Engineer: The target is a recombinase family protein from Vibrio, possibly a single domain of it: MRYGYIVQDSDMGMQLRALDNAGYDQVFQGELSDVVSLLKSDDVLVVWRIDKLAATISGLEKALNDIHQAGASVELVFEKVNSSLGNESMLSQLIGIMKQVEKS

The starting design is a 65-residue minibinder: SNEKNIEEIIKILESFSPDQLVLVYRLLRIMLRRAEEDDDEEDNERFKKLVEKLMEKVEEKLKKQ

Modelled complex:
């Protein structure tokens, strides 16, 4: 299943266009935790841009961990990144670097 | 010191692809926006300047691609 996730904000048009181009089976709006609870192994959460997934680095880390615990992945349309297939370690490294920046 | 940390981070970023650097830029934007919402402390101003310096370095590398 490909679940599109959107945040209700001033970027709704951009989010919807990105999801339409990437393709999805179902779209969700609202709390990220609700859509993550639906994810099964090999499901994909499709999101326009990484800042729509979380508003803080710690929130992003939690979201990615929860998605991966379900056996699912996230596809970031704007960044052209999927969190699976060799990208998991790169994303983990980037989050670690950002946490170092926060501690500086 | 935080300047040693920043130099190490910049060094790590040297090996990143343009697509990875775009992702780094977006992550730095998240941190900067969060810091701008909480702007009453001196440590916060130092942090904002740090994040802005890193964003400038990332932009420079992207322009060279």
């Amino acid at each position: 299943m490909r679940y599109g996730y959107i945040v209700q904000d001033s970027d709704m048009g951009m989010q919807l266009r990105a999801l339409d181009n990437a393709g999805y089976d179902q779209v969700f709006q609202g709390e990220l935790s609700d859509v993550v609870s639906l994810l099964k192994s090999d499901d994909v959460l499709v999101v326009w841009r990484i800042d729509k997934l979380a508003a803080t680095i710690s929130g992003l880390e939690k979201a990615l961990n929860d998605i991966h615990q379900a056996g699912a992945s996230v596809e970031l349309v704007f960044e052209k990144v999927n969190s699976s297939l060799g990208n998991e370690s790169m994303l983990s490294q980037l989050i670690g670097i950002m946490k170092q920046v926060e501690k500086s | 010191s935080n300047e040693k940390n920043i130099e190490e981070i910049i060094k790590i970023l040297e090996s990143f692809s343009p697509d990875q650097l775009v992702l780094v830029y977006r992550l730095l934007r998240i941190m900067l926006r969060r810091a701008e919402e909480d702007d009453d402390e001196e440590d916060n101003e130092r942090f904002k300047k740090l994040v802005e310096k890193l964003m400038e370095k990332v932009e420079e590398k992207l322009k060279k691609q």

Where do they meet?

Analyst: The binder's second helix lies against a largely helical, nonpolar target surface that includes I50, I57, M90, L94, M98 and V101. Charged R49, D51 and E79 border it, and the binder's first and third helices reach toward the target's C-terminal end. All structures and binding outcomes here are computed, not measured.

Engineer: Does the binder with R to S at position 26, in helix 2, rate as better, worse or tied?

Analyst: Far better, by prediction. The arginine forms a salt bridge with target D51 but sits near the like-charged R49. Serine gives up that bridge and hydrogen-bonds to target E79. A small neutral polar group seems to suit this mixed-charge edge, though binder R29 now approaches R49, so relief of repulsion may be only part of the story. This becomes the running best.

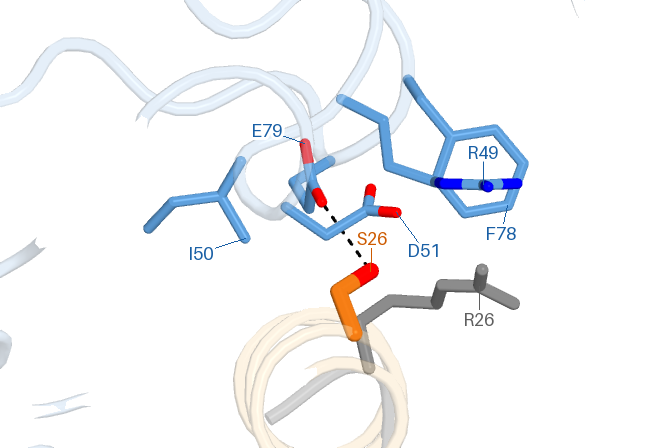
R to S at position 26 beside target R49, D51 and E79, with the old side chain gray, the new one orange and target residues blue. Each close-up shows one of several predicted models, with close polar atoms joined by dashes; the text follows the consensus of the predictions, so the two can differ.

Engineer: Is L to F at position 54, in helix 3, favourable for binding?

Analyst: No, it is predicted to be unfavourable. Leucine rests against target V101, and phenylalanine also reaches M98. However, binder I9 loses V101 and binder F16 loses I97, suggesting that the ring displaces its neighbours. Leucine stays.

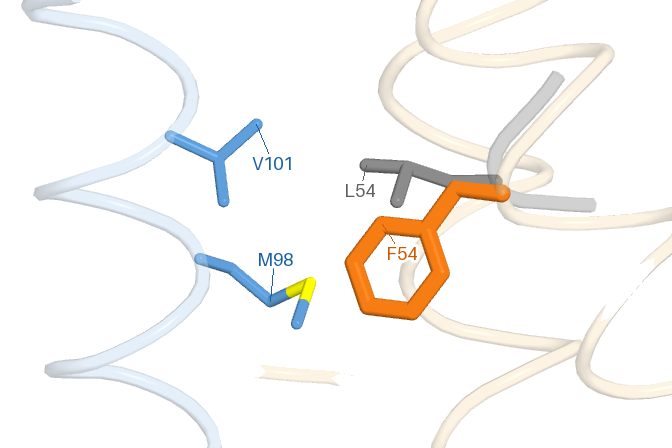
L to F at position 54, with target M98 and V101.

Engineer: Is binding worse or better with L to F at position 27?

Analyst: Worse, in the prediction. This helix 2 leucine nestles among target I50, I57, L94 and M98. Phenylalanine adds L60, and binder R46 gains a hydrogen bond to the target's S104 backbone, but binder L23 loses I50. The rigid ring may fit this hollow awkwardly, and it is dropped.

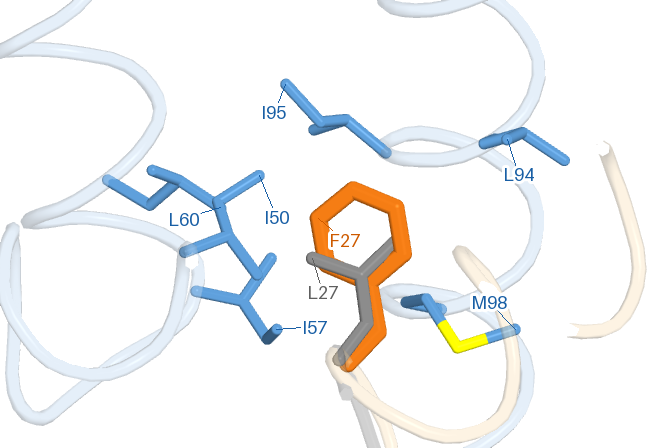
L to F at position 27 among target I50, I57, L60, L94 and M98.

Engineer: How would L to M at position 27 change the interaction?

Analyst: It is expected to strengthen it. Methionine trades target I57 for L60 while keeping I50, L94 and M98. Binder L23 again loses I50 but now meets V81, while binder V24 gains M98 and R29 gains D51. Since phenylalanine also reaches L60, the advantage plausibly comes from a flexible chain that lets its neighbours settle. The running best now carries S26 and M27.

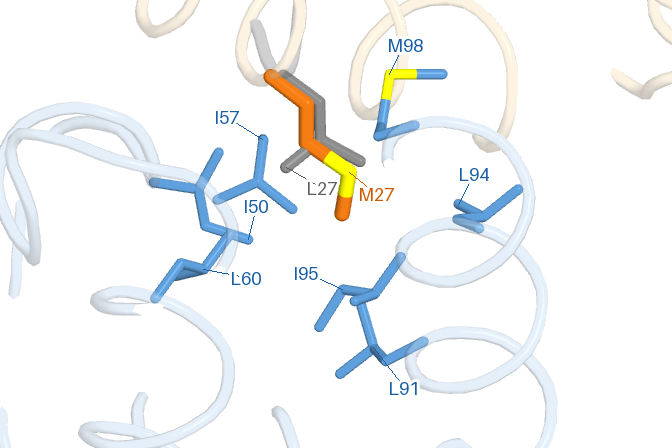
L to M at position 27 among target I50, I57, L60, L94 and M98.

Engineer: Which way does affinity move with S to N at position 26?

Analyst: Predicted affinity stays about level. Like serine, asparagine touches target R49 and hydrogen-bonds to E79, although binder L23 slips off V81. Either neutral polar group appears to serve, and the running best keeps serine.

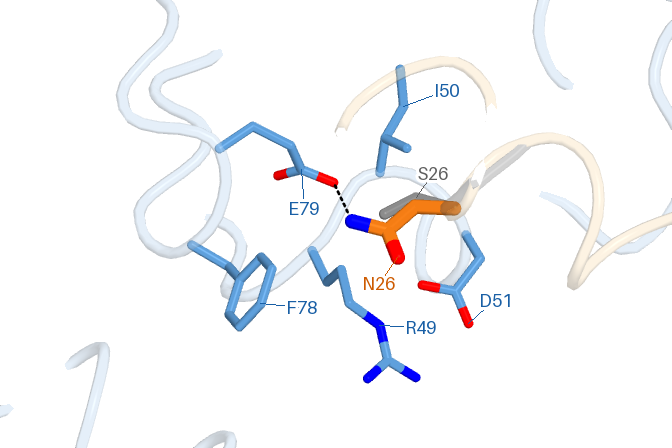
S to N at position 26, with target R49, D51 and E79.

Engineer: How do you class F to W at position 16: better, worse or a tie?

Analyst: Worse, as modelled. Both rings lie against target L94 and I97 from a binder loop, while contact with target S104 passes from binder I6 to N2. Tryptophan's extra bulk finds no new partner, but the contacts don't clearly explain the decline. Phenylalanine remains.

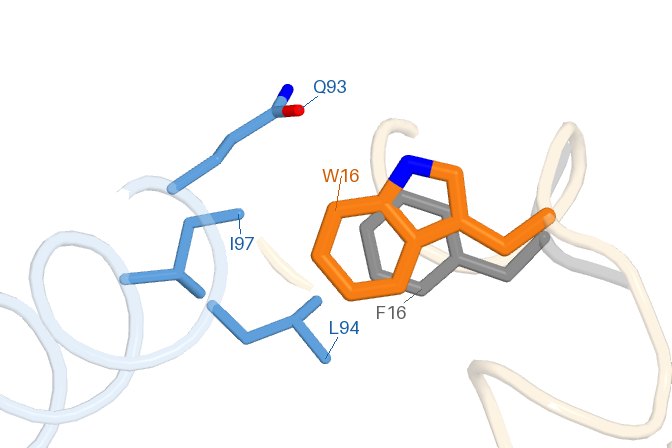
F to W at position 16, with target Q93, L94 and I97.

Engineer: Would L to E at position 23, in helix 2, be a favourable replacement?

Analyst: No, predicted binding is far worse. Leucine sits against target E79 and the nonpolar V81, M90, L91 and L94. With glutamate, the binder has no reliable placement, so its contacts can't be read. Burying a negative charge in an oily pocket beside E79 is probably costly. Leucine is kept.

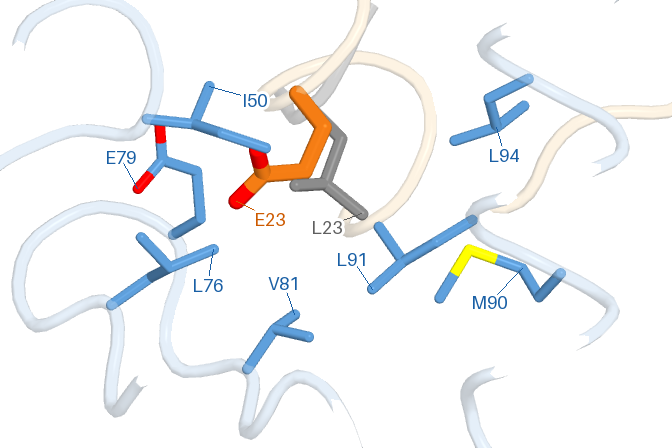
L to E at position 23, laid onto the earlier design's pose, with target E79, V81, M90, L91 and L94.

Engineer: Does F to I at position 47 make binding worse or better?

Analyst: Neither; the prediction is about the same. The helix 3 phenylalanine touches target V101 and E102, whereas isoleucine makes no lasting contact with the target. Binder L50 picks up V101, which may compensate. The running best is unchanged.

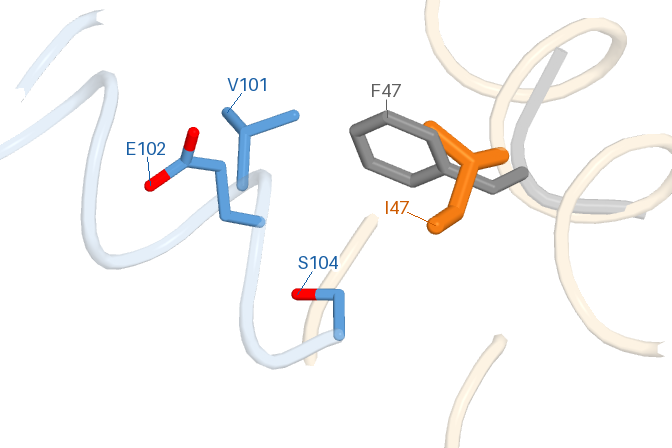
F to I at position 47, with target V101, E102 and S104.

Engineer: What would R to K at position 34 do to the interaction?

Analyst: It likely wouldn't change it, going by the prediction. Both long, positive side chains lean from helix 2 onto target T56, so the chemistry is conserved. Binder I6 loses target S104 at no evident cost. Arginine stays.

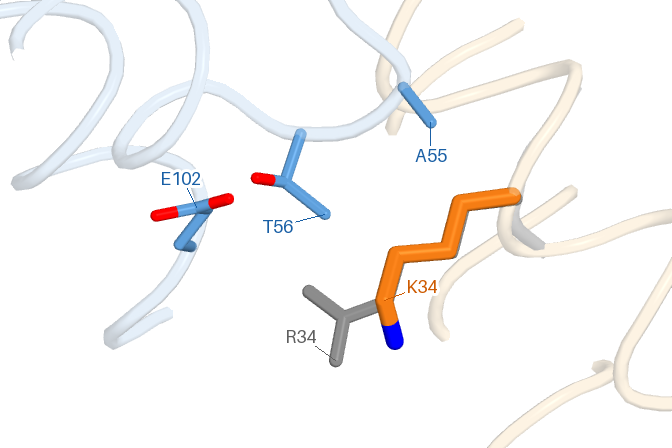
R to K at position 34, with target A55, T56 and E102.

Engineer: Where does affinity go with N to H at position 5, in helix 1?

Analyst: Computed affinity holds roughly steady. Asparagine hydrogen-bonds to target S104. Histidine preserves that bond, adds one to the target's Q100 backbone and rests against both residues. Such additions may be worth little at an edge where water competes for hydrogen bonds. Asparagine is retained.

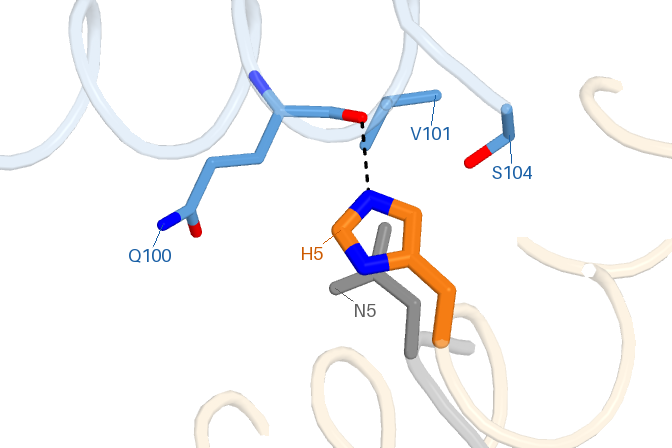
N to H at position 5, with target Q100, V101 and S104.

Engineer: Is the variant with M to F at position 31 better, worse or tied?

Analyst: A predicted tie. From helix 2, either residue covers target I57, M98, V101 and E102. The ring seems to fit, but binder I30 loses I57 and L60, and binder R34 loses T56, perhaps cancelling any benefit. Methionine stays.

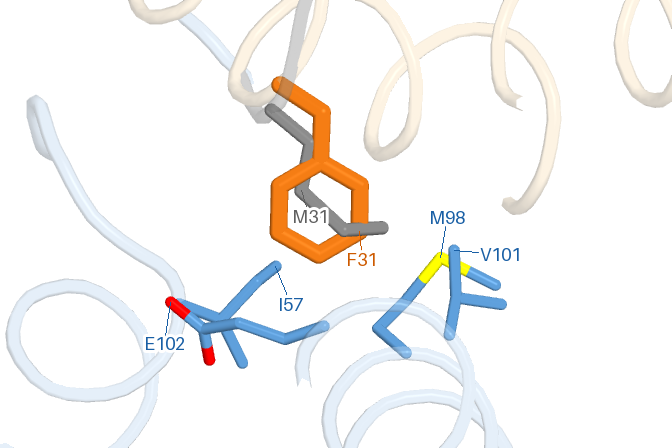
M to F at position 31, with target I57, M98, V101 and E102.

Engineer: Is M to E at position 31 a favourable change?

Analyst: It is roughly neutral in the prediction. Glutamate holds on to target I57 and E102 but gives up M98 and V101, and binder V24 also loses M98. It even brings a like charge near E102, so the contacts don't account well for this tolerance. The running best stands.

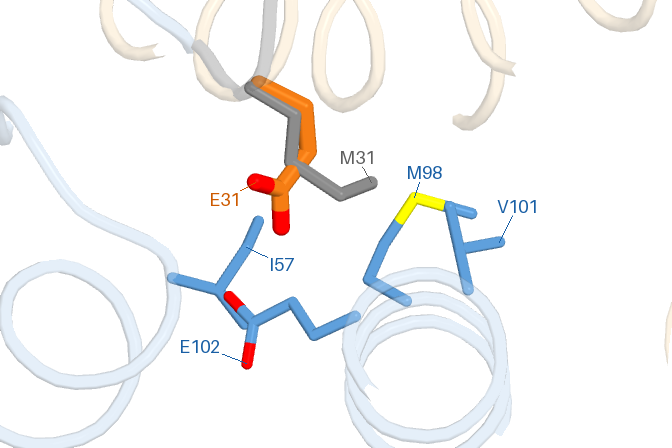
M to E at position 31, with target I57, M98, V101 and E102.

Engineer: Is binding worse or better with L to Y at position 23?

Analyst: Far worse, as computed. Leucine's fit against target V81, M90, L91 and L94 gives way to a complex with no dependable arrangement. Tyrosine is uncharged but bulky and tipped with a hydroxyl. Together with the glutamate round, this suggests the pocket needs something both compact and nonpolar. Leucine remains.

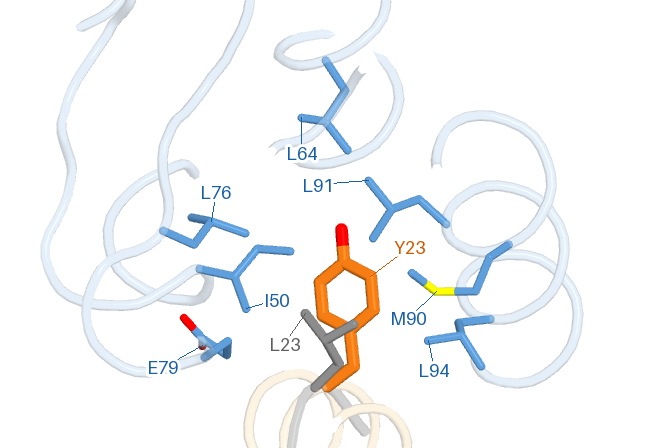
L to Y at position 23, laid onto the earlier design's pose, with target I50, E79, M90, L91 and L94.

Engineer: How would M to A at position 31 affect the interaction?

Analyst: It is predicted to weaken it. Where methionine spans target I57, M98, V101 and E102, alanine only grazes M98. Binder V24 loses M98 too, but that also happens with glutamate. Since phenylalanine and glutamate both tie and both reach I57 and E102, length probably matters more here than polarity. Methionine is kept.

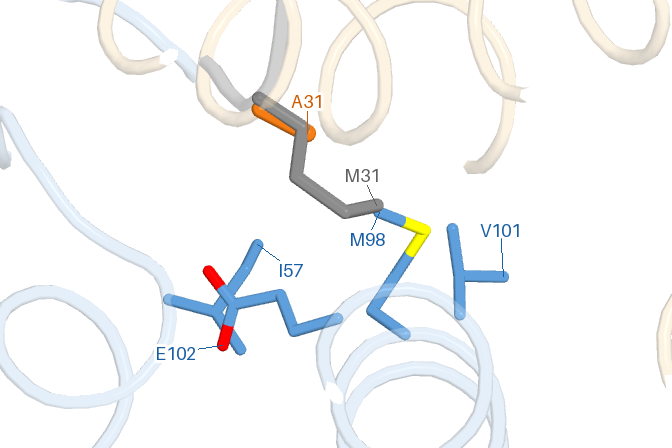
M to A at position 31, with target I57, M98, V101 and E102.

Engineer: In which direction does L to M at position 50 move affinity?

Analyst: Predicted affinity stays about where it is. The helix 3 leucine touches target S104, and methionine extends to V101 as well. Binder I9, M31, F47 and L54 already surround that valine, so there may be little left to bury. Leucine stays.

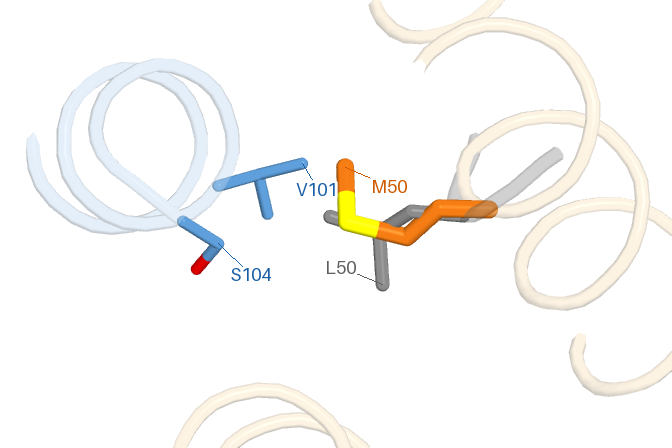
L to M at position 50, with target V101 and S104.

Engineer: Would you call N to L at position 5 better, worse or a tie?

Analyst: Worse, by prediction. Leucine cannot make asparagine's hydrogen bond to target S104, and it merely brushes Q100 and S104. Binder I6 also loses S104, and I9 loses Q100 and V101. Given histidine's tie, a polar link here seems to hold helix 1 against the target. The running best keeps asparagine.

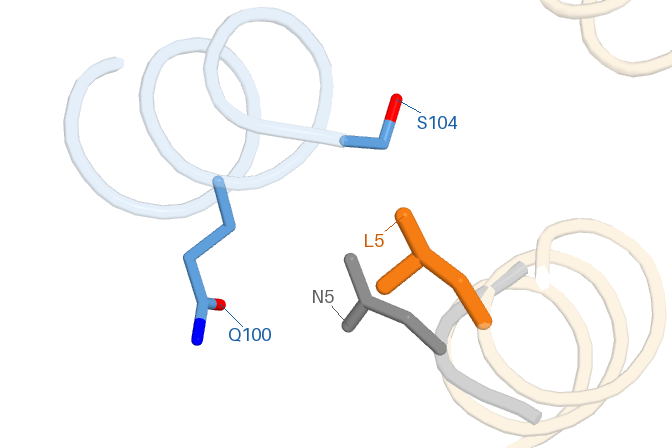
N to L at position 5, with target Q100 and S104.

Engineer: Which design comes out best overall?

Analyst: The one carrying R to S at position 26 and L to M at position 27. Its interface is confidently modelled, and it is predicted to bind far better than the start: SNEKNIEEIIKILESFSPDQLVLVYSMLRIMLRRAEEDDDEEDNERFKKLVEKLMEKVEEKLKKQ

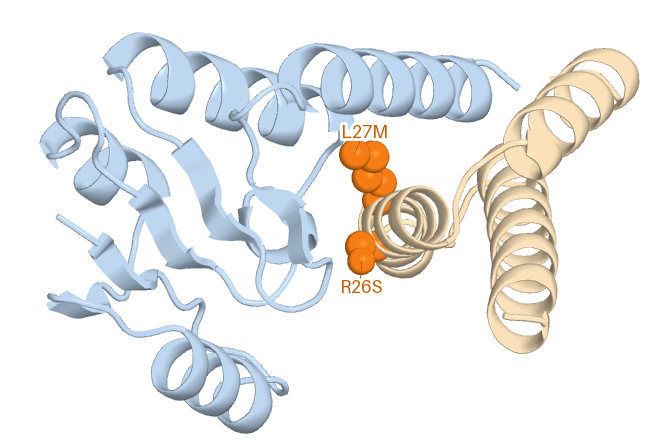
The whole final complex, with the target pale blue, the binder pale orange and the side chains that differ from the start as orange spheres.

Engineer: So what does this target want from a binder?

Analyst: The predictions favour a nonpolar core on helix 2. Binder position 23 wants a compact leucine against target V81, M90, L91 and L94, and position 27 a flexible methionine among I50, L60, L94 and M98. Position 31 needs enough length to reach target I57 and E102.

Around that core, they favour serine or asparagine at binder position 26, bonding to target E79, and asparagine or histidine at position 5, bonding to S104. Binder positions 34, 47 and 50 tolerate the replacements tried.

They argue most strongly against glutamate or tyrosine at position 23 and arginine at 26. They also disfavour larger rings at 16, 27 and 54, alanine at 31 and leucine at 5.